A tyrosine in a loop of the target, a DUF6194 domain-containing protein from Actinomycetes, lies where the first two helices of a 74-residue minibinder meet its surface. All structures and binding effects described here are computed predictions, not laboratory measurements.

Target sequence: MGTDIEERVTALITALPGVVVLRASAETGAPEVAWGDSFFYYDPRGDSPADRRMPFATLVTNDYPGFDTASHLHRPGVVRLNLDPGRALFTETVGYAPAEHPAHADRWDYTALDQLLPHPVYATAGWVSVLNPGPRTRTRVAELVAAAHARAARHDNARRARQVDQG

Starting binder: HTKEEIKIEKKPVKAVSEVLLKYLKTFPKANDARFIFFQYGMMVFHNALDNPEEFKEEREELYKKYEEIIKAKE

Predicted structure:
């Protein structure tokens, strides 16, 4: 059940150009709390150092005790897709700017499925979330994924242009 | 943005950064803390990528504190 949703979301994201996926596991050196999570990067040449790349999307399957627990991800078959679509689209999606989130944090049900939510931890950084994306959010999720990807591509292109200019 | 508006936007980023750093301290292995910091923690600054100078001091401070945490585990 969670596997089917994960497969569909992963396929949606990896169909975009230049996407690299890190699946957290013992083999990738990840801590056990992260095992099963997926991290999506724009890295078309496969050469971005791990300490310099940032995901534009993540797919999280576990609570992180003491840090990220509001979505109750221990429920069987529940996964949370997280997206960084940029400040403007965050505002269109949730109705306020990322910096205003603390004043509204209590107004959301972070356990709701197939509903666009501010990210329970990173809303102030402009991240949005959706648990078990489904029919209600399908079109909007596709739009937000494309925007997060395009934003990541623009940042990567700008970074590479600065490196070429410097030598 | 005015200086007041920039200060307001920095306060939530600083608060999340402090929670992240506290969480990193709970990992006994340095490599586990590194994984969390780069794969999950750096999300705190994605909002600033549209304006790279925005939050530069906060990002540099976070890196410095992260490095201190890693050094204490090694």
């Amino acid at each position: 059940m969670g596997t089917d949703i994960e497969e569909r979301v992963t396929a949606l994201i990896t169909a975009l150009p230049g996407v690299v996926v890190l699946r957290a596991s013992a083999e990738t050196g990840a801590p056990e709390v992260a095992w099963g999570d997926s991290f999506f990067y724009y890295d078309p040449r496969g050469d971005s150092p791990a300490d310099r790349r940032m995901p534009f999307a993540t797919l999280v399957t576990n609570d992180y005790p003491g840090f990220d627990t509001a979505s109750h991800l221990h429920r069987p078959g529940v996964v949370r897709l997280n997206l960084d679509p940029g400040r403007a689209l965050f505002t269109e999606t949730v109705g306020y700017a990322p910096a205003e989130h603390p004043a509204h944090a209590d107004r959301w049900d972070y356990t709701a499925l197939d509903q666009l939510l501010p990210h329970p931890v990173y809303a102030t950084a402009g991240w949005v979330s959706v648990l078990n994306p489904g029919p209600r959010t399908r079109t909007r999720v596709a739009e937000l994924v494309a925007a997060a990807h395009a934003r990541a591509a623009r940042h990567d292109n700008a970074r590479r242009a600065r490196q070429v200019d410097q030598g | 943005h005015t200086k007041e508006e920039i200060k307001i936007e920095k306060k939530p980023v600083k608060a999340v950064s402090e929670v992240l750093l506290k969480y990193l301290k709970t990992f006994p292995k340095a490599n586990d803390a590194r994984f969390i910091f780069f794969q999950y923690g750096m999300m705190v600054f994605h909002n600033a990528l549209d304006n790279p100078e925005e939050f530069k001091e906060e990002r540099e401070e976070l890196y410095k504190k992260y490095e201190e945490i890693i050094k204490a585990k090694e």

Mutations are always in the binder. Each mutant is built on and compared with the reference, the best design so far.

## Mutant 1

Valine 16 to arginine changes a helix 1 residue resting on target Tyr122. Predicted binding is about the same. The arginine keeps that contact, reaches target Ala125 and hydrogen-bonds to Thr124, gains perhaps offset by the cost of immobilizing a long side chain.

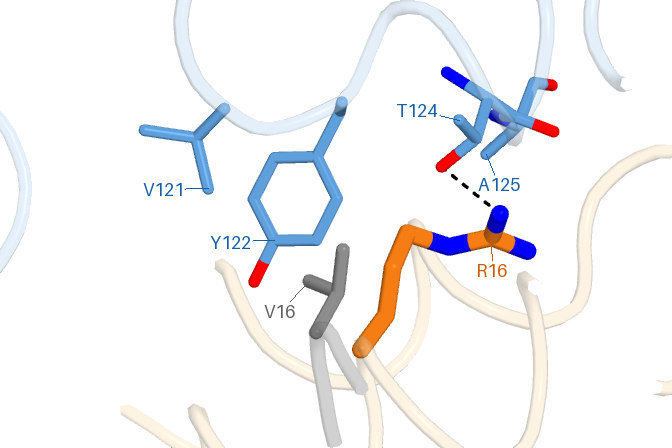
Valine 16 (gray) to arginine (orange), with target Tyr122, Thr124 and Ala125 in blue. Here and below, any dashes link polar atoms that lie close in one sampled model; only those that persist from model to model count as bonds in the text.

## Mutant 2

Valine 16 to isoleucine, beside target Tyr122, accompanies isoleucine 36 to phenylalanine, in helix 2 against target Pro31 and Tyr64. The pair leaves predicted binding essentially unchanged. Ile16 keeps its partner, while Phe36 exchanges target Pro31 for Phe67, plausibly an even trade of nonpolar surface.

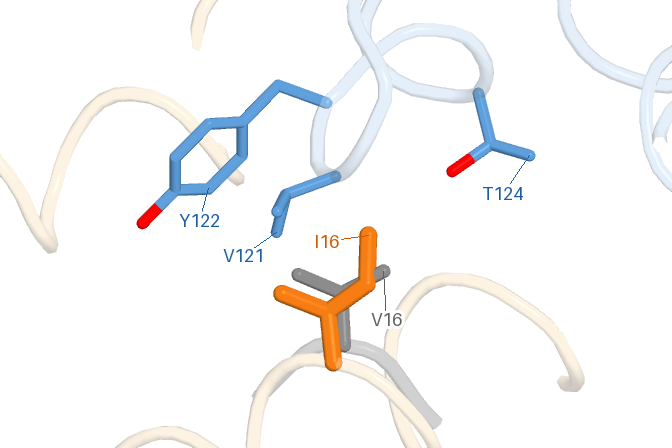
Valine 16 to isoleucine, with target Val121, Tyr122 and Thr124.

## Mutant 3

Methionine 42 to arginine alters a helix 2 contact with target Met54, and aspartate 50 to alanine replaces a loop residue salt-bridged to target Arg151. Predicted binding holds steady. Arg42 adds hydrogen bonds to the target backbone at Asp51 and Arg53, and Ala50 touches target His155, possibly compensating for the lost bridge.

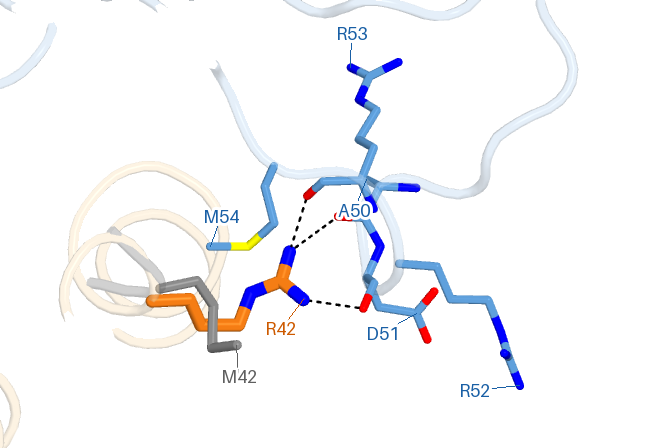
Methionine 42 to arginine, with target Asp51, Arg53 and Met54.

## Mutant 4

Phenylalanine 35 to leucine replaces a helix 2 ring nestled among target Leu22, Ala24, Ala30, Pro31 and Phe39. Leucine 49 to histidine changes a contact with target Met54 and His155. Predicted binding is far weaker. Leu35 reaches only target Ala30 and Pro31, while His49 gives up Met54 and hydrogen-bonds to target Arg151. Lost nonpolar packing at either position could be responsible.

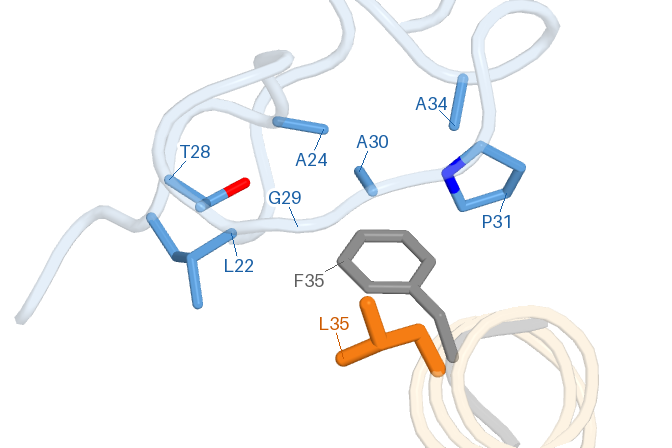
Phenylalanine 35 to leucine, with target Leu22, Ala24, Ala30 and Pro31.

## Mutant 5

Leucine 20 to tyrosine, in helix 1 against target Phe67, comes with phenylalanine 38 to glutamate, in helix 2 against target Asp51. There is no clear change in predicted binding. Both keep their partners and Glu38 adds target Ala50, while contacts elsewhere are gained and lost, perhaps in balance.

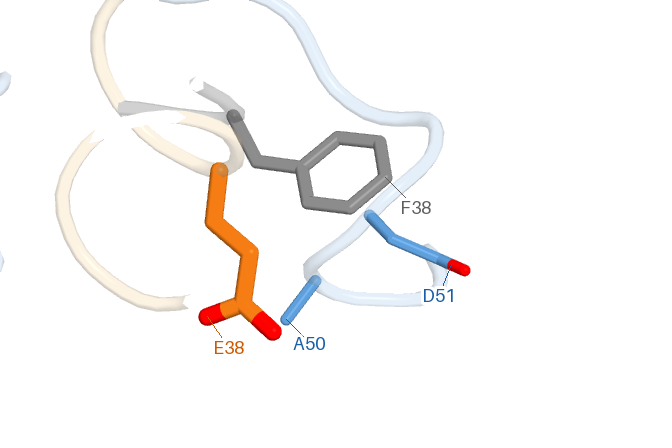
Phenylalanine 38 to glutamate, with target Ala50 and Asp51.

## Mutant 6

Phenylalanine 38 to glutamate, beside target Asp51, now appears alone. Predicted binding is stronger, and this becomes the reference. Glu38 again touches target Ala50 and Asp51, and binder Asn47 gains a hydrogen bond to the backbone of target Thr124. A polar side chain may suit this charged loop, where arginines follow the aspartate. By inference, Tyr20 cancels the benefit in mutant 5.

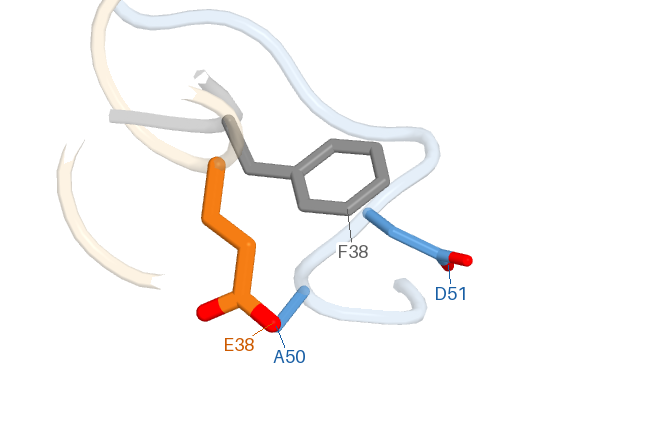
Phenylalanine 38 to glutamate, beside target Ala50 and Asp51.

## Mutant 7

Methionine 43 to glutamate and histidine 46 to tyrosine both fall in helix 2. The methionine lies against target Pro55, Tyr122 and Trp127, and the histidine hydrogen-bonds to target Asp84, Arg151 and the Pro55 backbone. The result is far weaker predicted binding. The binder cannot be placed reliably, so its new contacts are unknown. A buried charge or a crowding ring is a plausible cause.

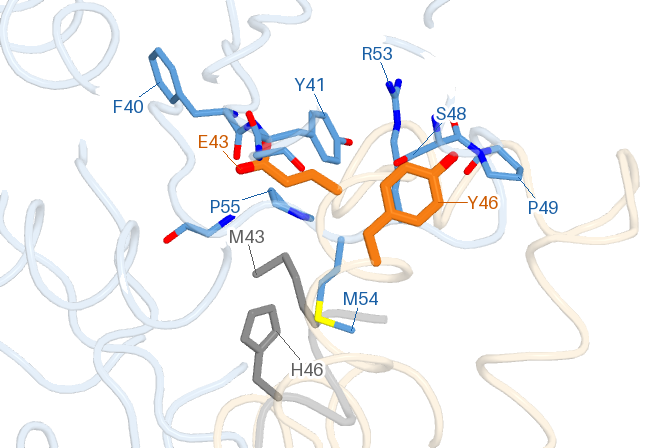
Histidine 46 to tyrosine and methionine 43 to glutamate, overlaid on the reference pose near target Arg53, Met54 and Pro55.

## Mutant 8

Phenylalanine 35 to tyrosine modifies the ring in the pocket around target Pro31, and histidine 46 to serine shortens the residue facing target Asp84 and Arg151. Predicted binding comes out stronger, and both are carried forward. Tyr35 gains target Gly29 while leaving Leu22 and Phe39. Ser46 keeps hydrogen bonds to target Asp84 and Arg151 and adds one to the Ala125 backbone. Serine may fit more easily, but neither mutation can be credited separately.

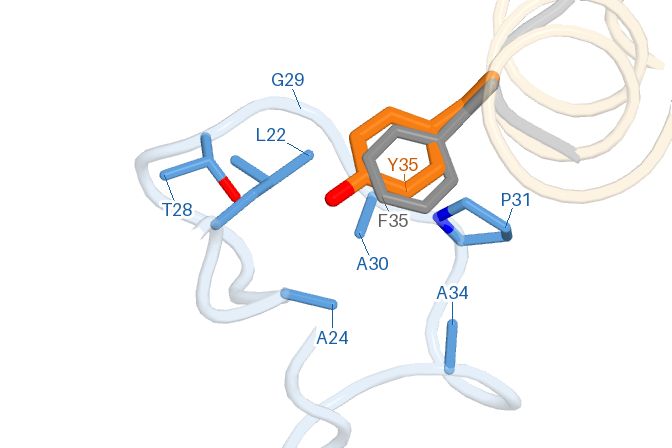
Phenylalanine 35 to tyrosine, with target Ala24, Gly29, Ala30 and Pro31.

## Mutant 9

Phenylalanine 27 to valine changes a loop residue covering target Pro31 and Val33, and methionine 43 to aspartate changes the contact with target Pro55, Tyr122 and Trp127. Together they make predicted binding far weaker. Val27 has no lasting contact, while Asp43 stays among the same rings. Lost packing and a buried carboxylate may both contribute.

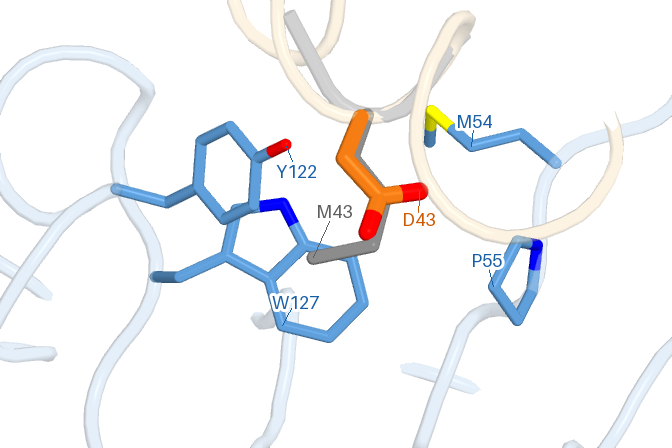
Methionine 43 to aspartate, with target Pro55, Tyr122 and Trp127.

## Mutant 10

Tyrosine 40 to aspartate replaces a helix 2 ring surrounded by target Phe39, Tyr64, Phe67 and Tyr122. Leucine 49 to asparagine alters the contact with target Met54 and His155. Predicted binding is much weaker, and no trustworthy arrangement of the complex emerges. Both mutations remove nonpolar surface, a likely cause.

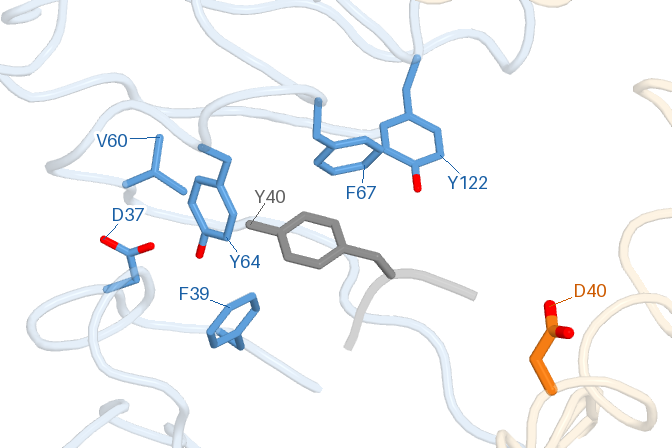
Tyrosine 40 to aspartate, overlaid on the reference pose with target Phe39, Tyr64, Phe67 and Tyr122.

## Mutant 11

Leucine 20 to valine and tyrosine 23 to aspartate change helix 1 residues lying on target Phe67, with the tyrosine also touching Tyr64. This mutant has weaker predicted binding. Val20 shifts to target Tyr122 and Asp23 retains only Phe67, suggesting poorer coverage of the aromatic patch.

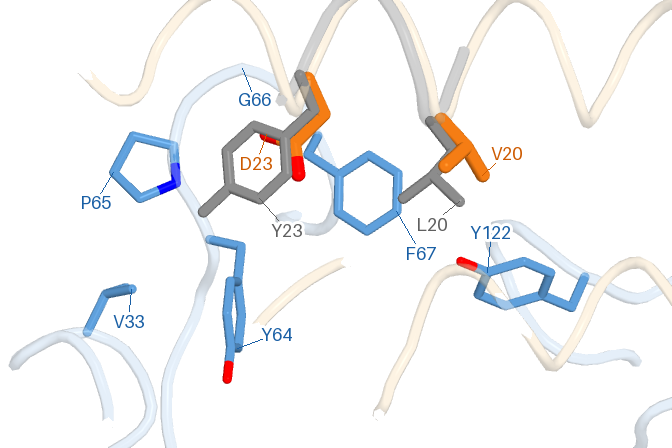
Tyrosine 23 to aspartate and leucine 20 to valine, with target Tyr64, Phe67 and Tyr122.

## Mutant 12

Methionine 42 to phenylalanine sits along target Arg52, Arg53 and Met54. Serine 46 to tyrosine replaces a hydrogen-bond partner of target Asp84, Ala125 and Arg151. Predicted binding becomes weaker. Phe42 loses target Arg53, and Tyr46 keeps only its backbone hydrogen bond to Arg151. The tyrosine may be too large for this polar site, though its effect is not isolated.

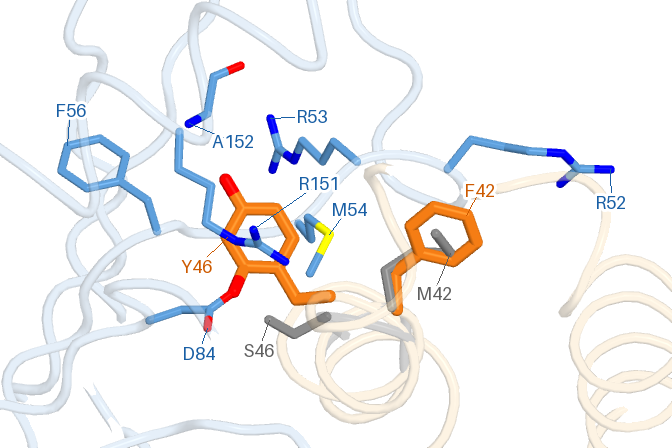
Serine 46 to tyrosine and methionine 42 to phenylalanine, with target Arg52, Met54, Asp84 and Arg151.

## Mutant 13

Proline 12 to leucine, against target Ala99 and Thr124, joins valine 19 to histidine, against target Phe67. Stronger predicted binding makes this the new reference. Leu12 keeps the same partners, and His19 adds a hydrogen bond to the Phe67 backbone. That bond may help, as may a steadier helix 1 without proline.

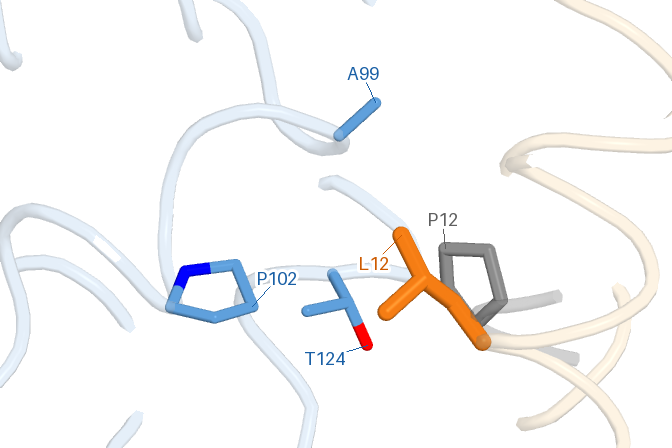
Proline 12 to leucine, with target Ala99, Pro102 and Thr124.

## Mutant 14

Methionine 43 to valine, facing target Pro55, Tyr122 and Trp127, is paired with aspartate 50 to tryptophan, at the salt bridge to target Arg151. Predicted binding stays level. Val43 preserves the packing and Trp50 finds no stable partner, suggesting that a smaller nonpolar residue suffices at 43 and the bridge is dispensable.

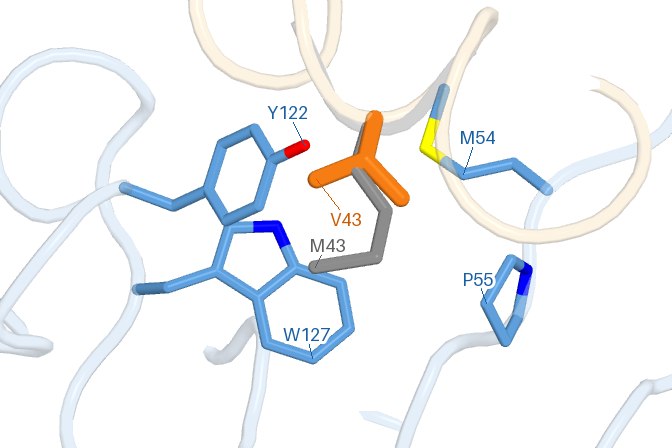
Methionine 43 to valine, with target Pro55, Tyr122 and Trp127.

## Mutant 15

Aspartate 50 to glutamate lengthens the side chain paired with target Arg151. Little changes in predicted binding, so the reference stands. Glu50 hydrogen-bonds to target His155 instead, apparently an even exchange.

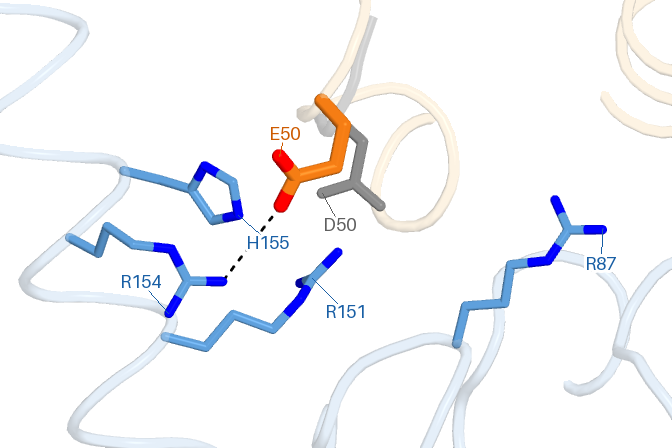
Aspartate 50 to glutamate, with target Arg151 and His155.

## What the predictions favor

Mutant 13 is the best design, with far stronger predicted binding than the start. It carries Leu12, His19, Tyr35, Glu38 and Ser46.

Final binder: HTKEEIKIEKKLVKAVSEHLLKYLKTFPKANDARYIFEQYGMMVFSNALDNPEEFKEEREELYKKYEEIIKAKE

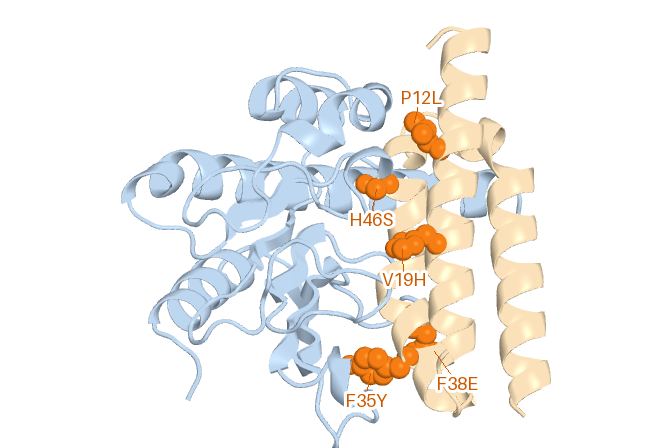
The final complex, with the target pale blue, the binder pale orange and side chains that differ from the start as orange spheres.

Binder helix 2 carries most of the modelled interface. The predictions favor an aromatic ring at 35 beside target Pro31, tyrosine at 40 among the target's aromatics, and nonpolar residues at 43 and 49. They also favor a compact hydrogen-bonding residue at 46 and glutamate over phenylalanine at 38. Elsewhere on the binder, they support Leu12 with His19, and keeping Leu20, Tyr23 and Phe27. Positions 16 and 50 appear tolerant.

The changes to avoid are acids at 23, 40 or 43, tyrosine at 46, polar residues at 49, and smaller aliphatic residues at 27 or 35. Each accompanies weaker predicted binding, but always alongside another mutation, so their individual costs remain inferred.